# Mutations in a minibinder against a barstar domain protein

The binder covers a mostly helical surface of a bacterial barstar (barnase inhibitor) domain-containing protein, where aspartates and glutamates lie beside leucines and aromatic rings. The starting design is a minibinder of 91 residues that meets this surface with three helices. All structures and binding effects described here are computed predictions, not measurements.

Target sequence: MNTNKKIIDINLLKLKTKQNFLNTLNQELNFPSYFGSNLDALDECMRDLSWIQEKEIILNFNNINKLKDRNSELYHLIHDASSFYKQYWEENNHEKIVTINF

Starting binder sequence: DDDDDDDDDDADDAQLRFYRRLRRRRRHHHHSSRRARFYSRLYDVVLSIKRDLRILRQQTSDPALIAILKALISILRVMKRFLQYLIVANQ

Predicted complex (target, then binder):
Amino acid sequence: MNTNKKIIDINLLKLKTKQNFLNTLNQELNFPSYFGSNLDALDECMRDLSWIQEKEIILNFNNINKLKDRNSELYHLIHDASSFYKQYWEENNHEKIVTINF
Amino acid sequence: DDDDDDDDDDADDAQLRFYRRLRRRRRHHHHSSRRARFYSRLYDVVLSIKRDLRILRQQTSDPALIAILKALISILRVMKRFLQYLIVANQ
């Protein structure tokens, strides 16, 4: 199943700003060149992911508890956004399986 | 100036507010209402159209067509915000 699964581990402690988060996801998930690099654009891309060939994507946000202590504002941004995307992929009938762990 | 409309701080604030309000409503594993699910489907349609318009904008160098596509994307952003309101209100 290696060609069917993409596992992405992101160390949240390396992130300091909203833009760092956006850039990291852009790079790790290979967002299309039309990505506008803002939260509005992130919403559009994270609910799509059709350009990724793997049928299963596992996105792990590591060290979220340590981020909460260091940067509460960024923690809430990432947690709230990720919760929204996690629920989207869990509730809808999609051909692709996307799992977001944090 | 107008080339930076996708990186609007007010738009990011609105998006964060939507996530926060939705999280608060869904914290208790409540089933979404039939109306909220309908608006969520329409929201997905709006995002799909916006994506297609962004792709078209990248495929043309005609300045008049680029301006039209930017205007359409802006209209759809307003529709997105209205649908976000409806989704939260009907949770």

Each mutant is built on and compared with the reference, the best design so far, which is initially the starting binder. All mutations are in the binder.

## Tyr19 to Met and Leu22 to Met

In the first helix, Tyr19 touches the target's Asp80, Ala81 and Phe84 and hydrogen bonds to its Tyr85, while Leu22 also rests on Phe84. Provided both methionines are present, the binder's hold on the target is predicted to tighten, and this mutant becomes the reference.

Met19 lies against target Ala81, Phe84 and Tyr85, and Met22 stays on Phe84. Binder Arg20 gains a salt bridge to target Asp80. Flexible, nonpolar side chains may fit this aromatic patch well enough to outweigh the lost hydrogen bond, though neither mutation can be credited alone.

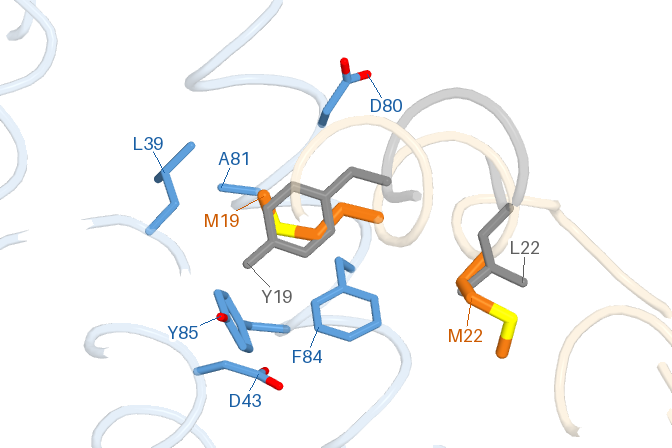
Tyr19 to Met and Leu22 to Met, with old side chains in gray, new ones in orange, and target residues including Ala81, Phe84 and Tyr85 in blue. Dashes in these pictures mark polar contacts in a single prediction; a bond that most other predictions lack is treated as absent in the text.

## Arg25 to Leu and Leu56 to Ala

Neither Arg25 in the first helix nor Leu56 in the second makes lasting contact with the target. There is reason to expect that these mutations make binding stronger, and both are carried forward.

The new residues also stay off the target. Binder Met19 adds a contact with target Asp80, but the contacts do not readily explain the gain.

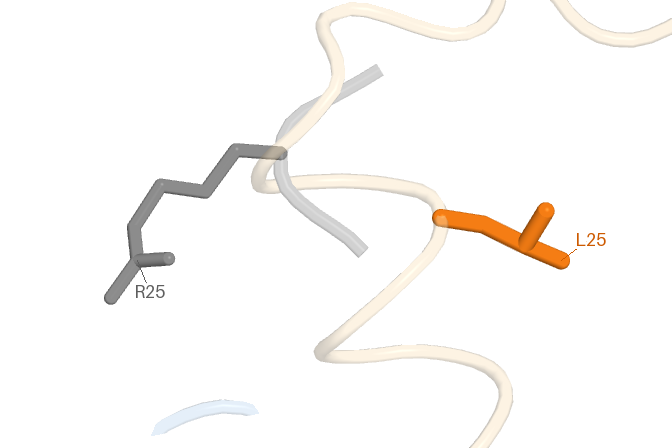
Arg25 to Leu, with the old binder laid onto the new pose and no target residue near enough to draw.

## Met19 to Tyr and Met22 to Leu

This mutant restores the starting residues where Met19 touches target Asp80, Ala81, Phe84 and Tyr85, and Met22 touches Phe84. If we introduce both reversions, what we expect to see is much looser binding, so the methionines stay.

Tyr19 hydrogen bonds to target Asp43 and Tyr85, and Leu22 still meets Phe84, but binder Gln15, Arg20 and Arg23 lose some packing. The result suggests that fit matters more here than added hydrogen bonds.

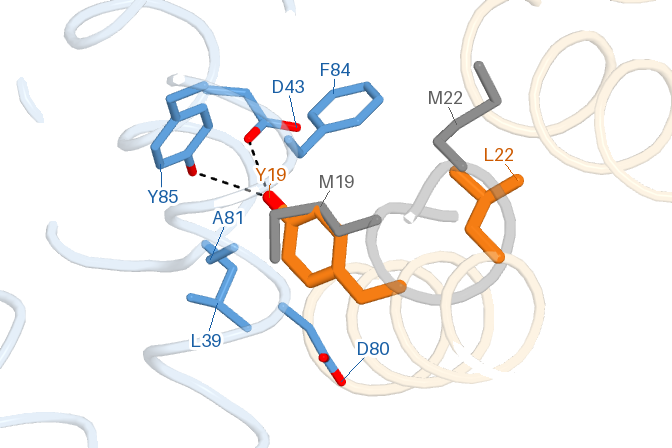
Met19 to Tyr and Met22 to Leu beside target Asp43, Asp80, Phe84 and Tyr85.

## Asp6 to Glu and Asp44 to Val

Asp6, in a loop, hydrogen bonds through its backbone to target Asn38, and Asp44 in the second helix forms a salt bridge with target Arg47. This variant is predicted to leave the binder far less able to bind the target, and it is set aside.

Glu6 sits near the like charge of target Asp40, while Val44 loses the salt bridge and only grazes target Tyr88. Repulsion, the missing polar partner or both could be responsible.

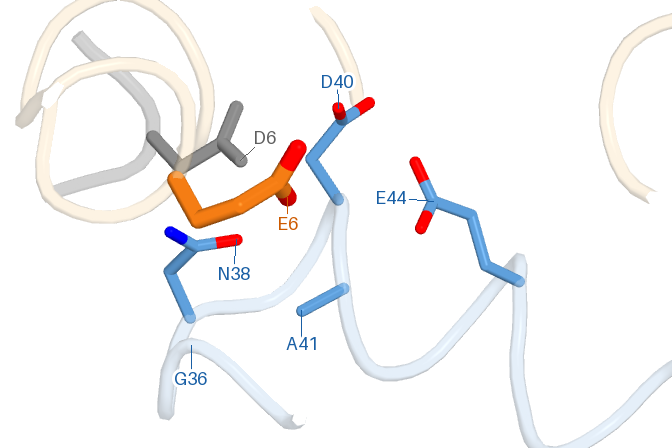
Asp6 to Glu near target Asn38, Asp40 and Glu44.

## Arg27 to Glu

Arg27, in the first helix, has no consistent partner on the target. Provided glutamate takes its place, the binder's modelled hold tightens, and Glu27 joins the reference.

Glu27 only brushes target His79, which is little to account for the gain. An acidic residue might ease repulsion within this arginine-rich stretch of the binder.

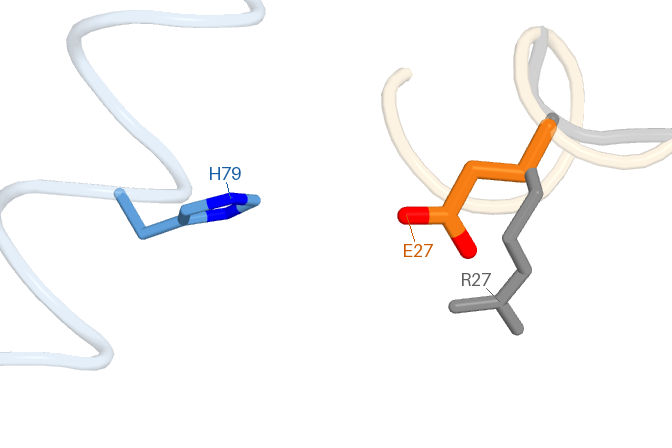
Arg27 to Glu beside target His79.

## Leu47 to Val and Ile55 to Ala

Along the second helix, Leu47 touches target Asp43 and Ile55 leans on target Tyr34. There is reason to expect that the smaller side chains make binding stronger, and both are kept.

Val47 now meets target Glu44 and Arg47, while Ala55 still reaches Tyr34. Binder Arg23 and Gln58 gain packing against target His79 and Ser33, respectively. Less bulk may let the helix settle more closely, although the two mutations are not separated here.

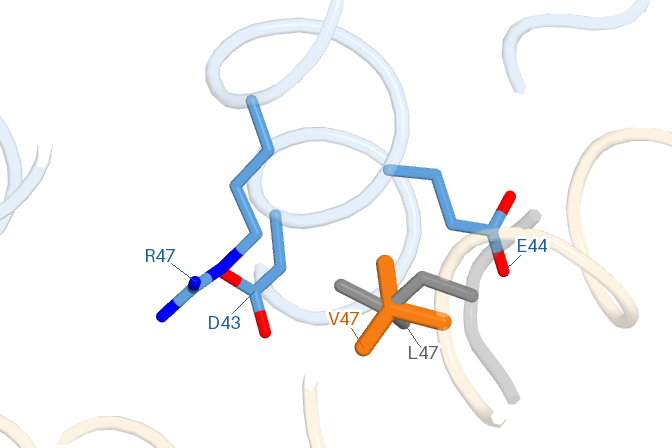
Leu47 to Val among target Asp43, Glu44 and Arg47.

## Phe18 to Val and Arg20 to Gln

In the first helix, Phe18 lies against target Phe84, and Arg20 forms a salt bridge with target Asp80. If we introduce this pair, the prediction is far looser binding, and the reference stands.

The mutant cannot be placed reliably on the target, so its contacts are unknown. It gives up both an aromatic ring and a positive charge, and either loss could matter.

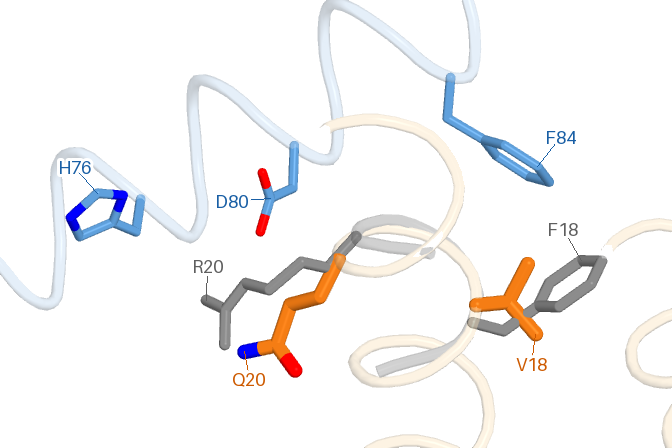
Arg20 to Gln and Phe18 to Val with target His76, Asp80 and Phe84.

## Arg51 to Pro

Arg51, in the second helix, touches the target's Tyr34, hydrogen bonds to its Glu44 backbone and forms a salt bridge with its Asp48. The proline variant is expected to leave the binder much less able to bind, and it is not kept.

Pro51 retains only the Tyr34 contact, and binder Phe18 and Arg23 lose packing too. Proline cannot replace arginine's polar interactions and probably distorts the helix, so the cost may go beyond lost charge.

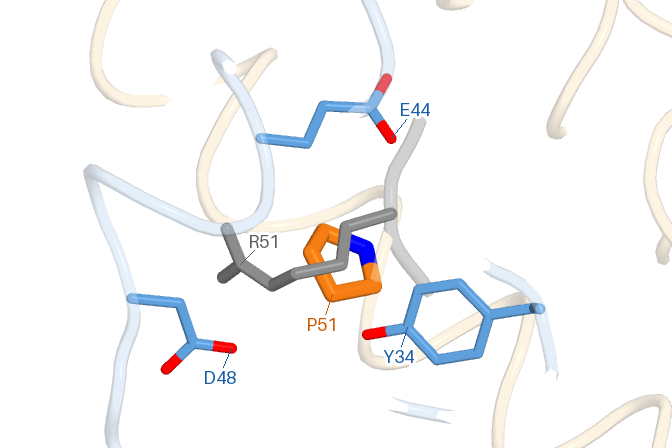
Arg51 to Pro facing target Tyr34, Glu44 and Asp48.

## Arg20 to Tyr and Val47 to Leu

Arg20 pairs with target Asp80, while Val47 sits against target Glu44 and Arg47. Provided both mutations are present, the binder's hold is predicted to loosen, so the reference is unchanged.

Tyr20 touches Asp80 without a salt bridge, and binder Met19 loses its contact with that aspartate. Leu47 meets target Asp43 and Glu44. The lost charge pair is a plausible cause, as is the return of bulk at position 47.

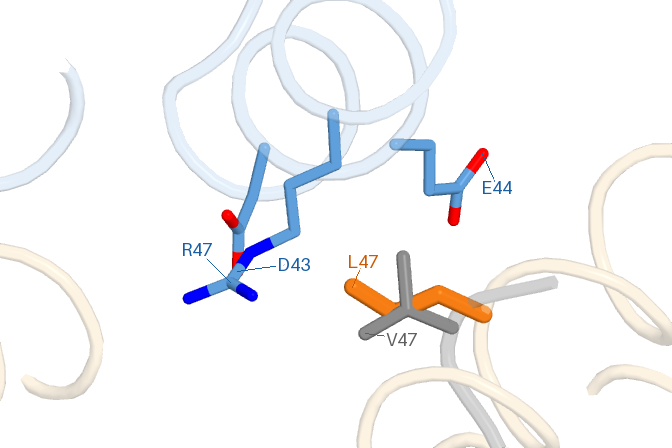
Val47 to Leu beside target Asp43, Glu44 and Arg47.

## Leu16 to Ser and Ser61 to Thr

Leu16 in the first helix makes a hydrophobic contact with target Leu77, whereas Ser61 lies in a loop with no regular target partner. There is reason to expect that the pair makes binding far weaker, and neither mutation is retained.

No dependable bound arrangement emerges. A small polar serine probably covers Leu77 poorly, although an effect of Thr61 cannot be excluded.

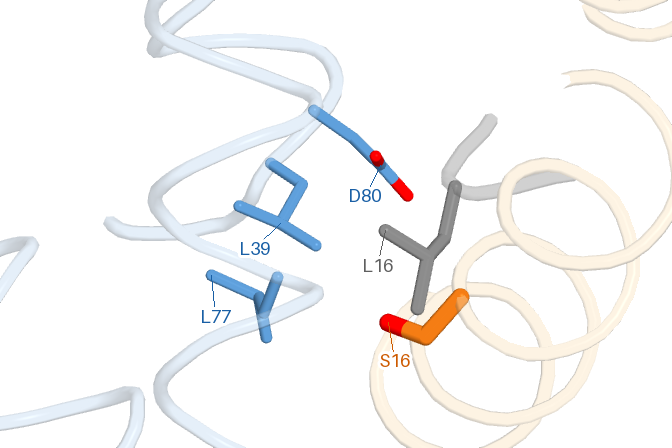
Leu16 to Ser with target Leu39, Leu77 and Asp80.

## Gln58 to Ala

Gln58, late in the second helix, hydrogen bonds to the backbone and side chain of target Ser33 and touches the neighboring Tyr34. If we introduce alanine, what we expect to see is roughly steady binding. The reference keeps Gln58.

Ala58 still touches Tyr34, and binder Gln15 picks up a contact with target Asp43. The hydrogen bonds to Ser33 appear to add little, perhaps because water serves that loop about as well.

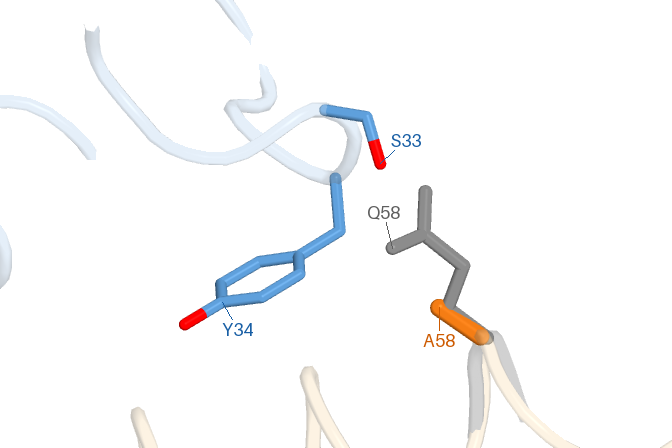
Gln58 to Ala next to target Ser33 and Tyr34.

## Arg23 to Glu and Tyr43 to Arg

Arg23 in the first helix touches target His79 and Ser83 and forms a salt bridge with Asp80. Binder Tyr43, in the second, hydrogen bonds to target Asp43 and lies against target Arg47. This variant is predicted to be far less able to bind the target, and it is dropped.

Its placement is too uncertain to assign contacts. Each mutation could bring like charges together, Glu23 with target Asp80 and Arg43 with target Arg47.

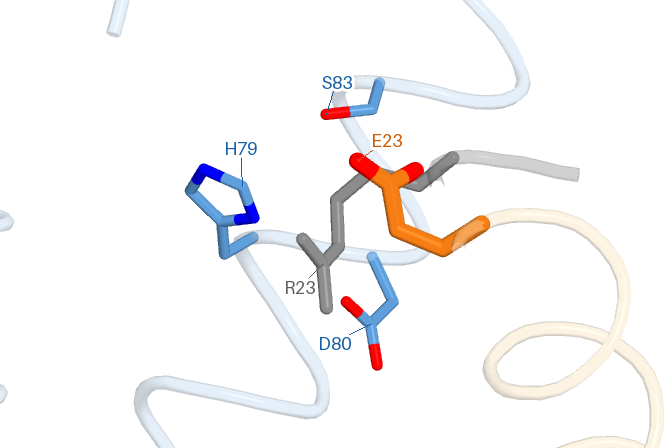
Arg23 to Glu with target His79, Asp80 and Ser83.

## Ala55 to Val and Arg77 to Lys

Ala55 touches target Tyr34, and Arg77 in the third helix only skims target Asp40. With both mutations present, the binder's computed hold stays about the same, and the reference is retained.

Val55 keeps the Tyr34 contact, Lys77 has no stable partner, and binder Gln58 loses packing against target Ser33. Position 55 seems to accept either small nonpolar residue, while lysine preserves the charge at a peripheral site.

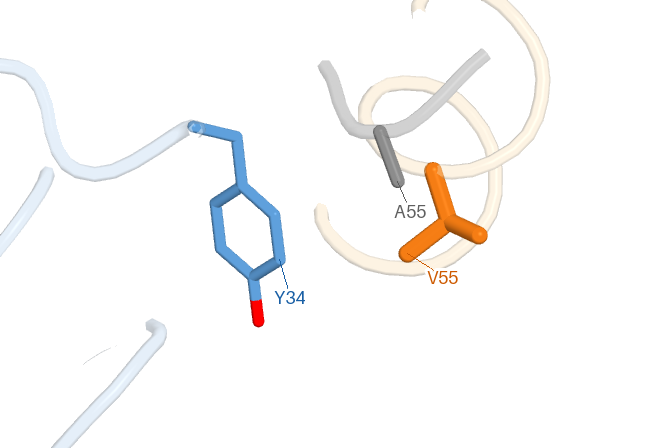
Ala55 to Val against target Tyr34.

## Asp12 to Lys and Asp44 to His

Asp12 in the first helix forms a salt bridge with the target's Lys18, touches its Asn38 and hydrogen bonds to its Leu39 backbone. Binder Asp44 pairs with target Arg47. There is reason to expect that these mutations make binding much weaker, and they are not adopted.

The modelling yields no trustworthy complex. Lys12 would probably repel Lys18, and His44 would lack the negative charge that complements Arg47.

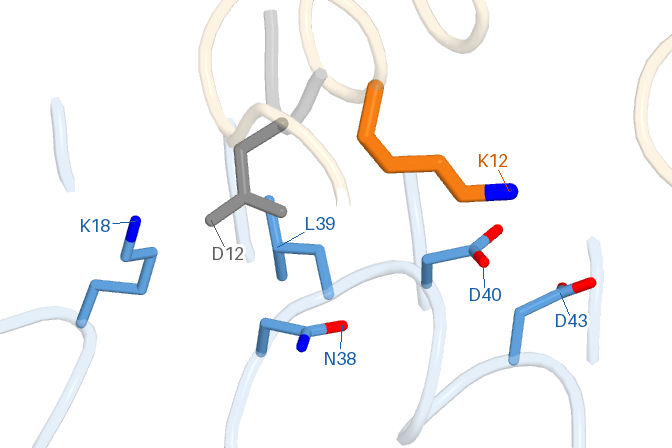
Asp12 to Lys with target Lys18, Asn38 and Leu39.

## Met19 to Arg and Arg51 to Phe

Met19 nestles among target Leu39, Asp80, Ala81 and Phe84, while Arg51 engages target Tyr34, Glu44 and Asp48. If we introduce both mutations, we expect to see much looser binding, so the reference stands.

No clear binding position is found. The likely difficulty is a charge entering a mostly nonpolar patch, a nonpolar ring facing acidic residues, or both.

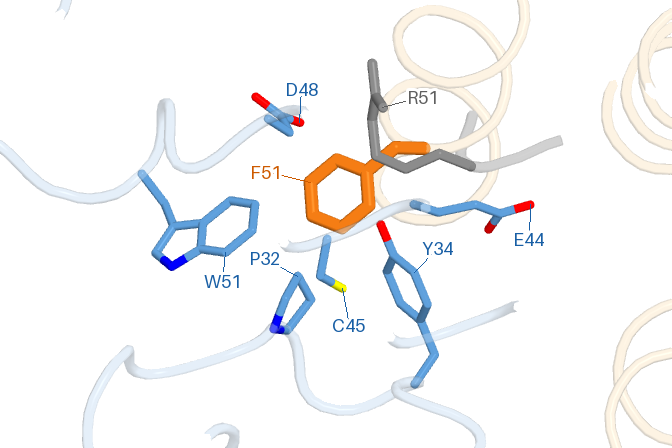
Arg51 to Phe among target Tyr34, Glu44, Asp48 and Trp51.

## Arg26 to Asn and Asp44 to Asn

Arg26 in the first helix touches target Gln87, and Asp44 forms its salt bridge with target Arg47. The variant is predicted to leave the binder about as able to bind as before, and it does not replace the reference.

Asn26 still meets Gln87, and Asn44 hydrogen bonds to Arg47. A neutral polar partner may therefore suffice at position 44.

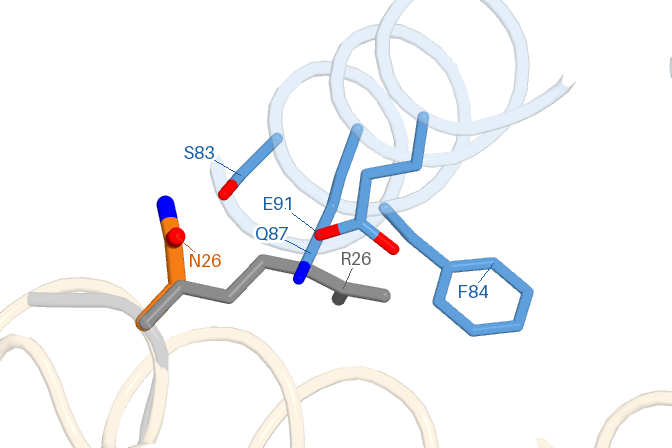
Arg26 to Asn near target Ser83, Phe84, Gln87 and Glu91.

## The best design and what the target favors

The best design combines Tyr19 to Met, Leu22 to Met, Arg25 to Leu, Arg27 to Glu, Leu47 to Val, Ile55 to Ala and Leu56 to Ala. It is predicted to bind far better than the starting binder, with a confidently modelled interface.

Final binder sequence: DDDDDDDDDDADDAQLRFMRRMRRLREHHHHSSRRARFYSRLYDVVVSIKRDLRAARQQTSDPALIAILKALISILRVMKRFLQYLIVANQ

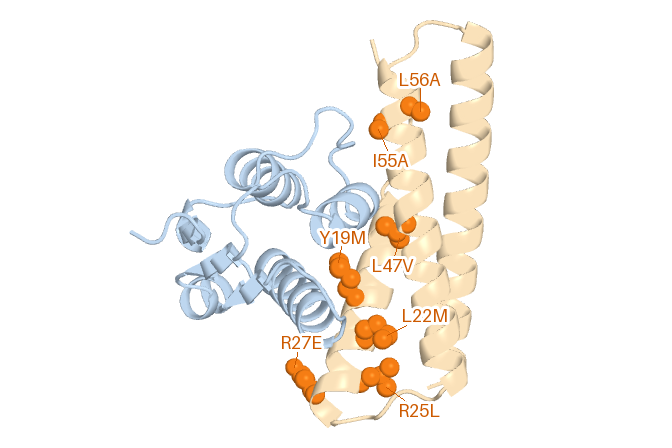
The whole final complex, with the target in pale blue, the binder in pale orange and side chains that differ from the start as orange spheres.

The predictions favor a nonpolar face on the binder's first helix, with Leu16 against target Leu77, and Phe18, Met19 and Met22 around target Phe84. On the second helix they favor compact side chains, valine at 47 and alanine or valine at 55. Most of this evidence comes from paired mutations, so individual contributions remain inferred.

Around these contacts they favor complementary charges: binder Asp12 for target Lys18, Arg20 and Arg23 for target Asp80, and Arg51 for target Asp48. Binder Tyr43 offers a hydrogen bond to target Asp43, and either aspartate or asparagine at 44 suits target Arg47. Binder Lys50, Arg54, Lys80 and Arg81 meet the target's acidic Asp40, Asp43 and Glu44, although no mutant tests them. The hydrogen bonds of binder Gln58 appear dispensable.

The predictions disfavor designs that bring like charges together across the interface, put proline at 51, restore the tyrosine and leucine pair at 19 and 22, or replace the first helix's nonpolar contacts with small polar or charged side chains.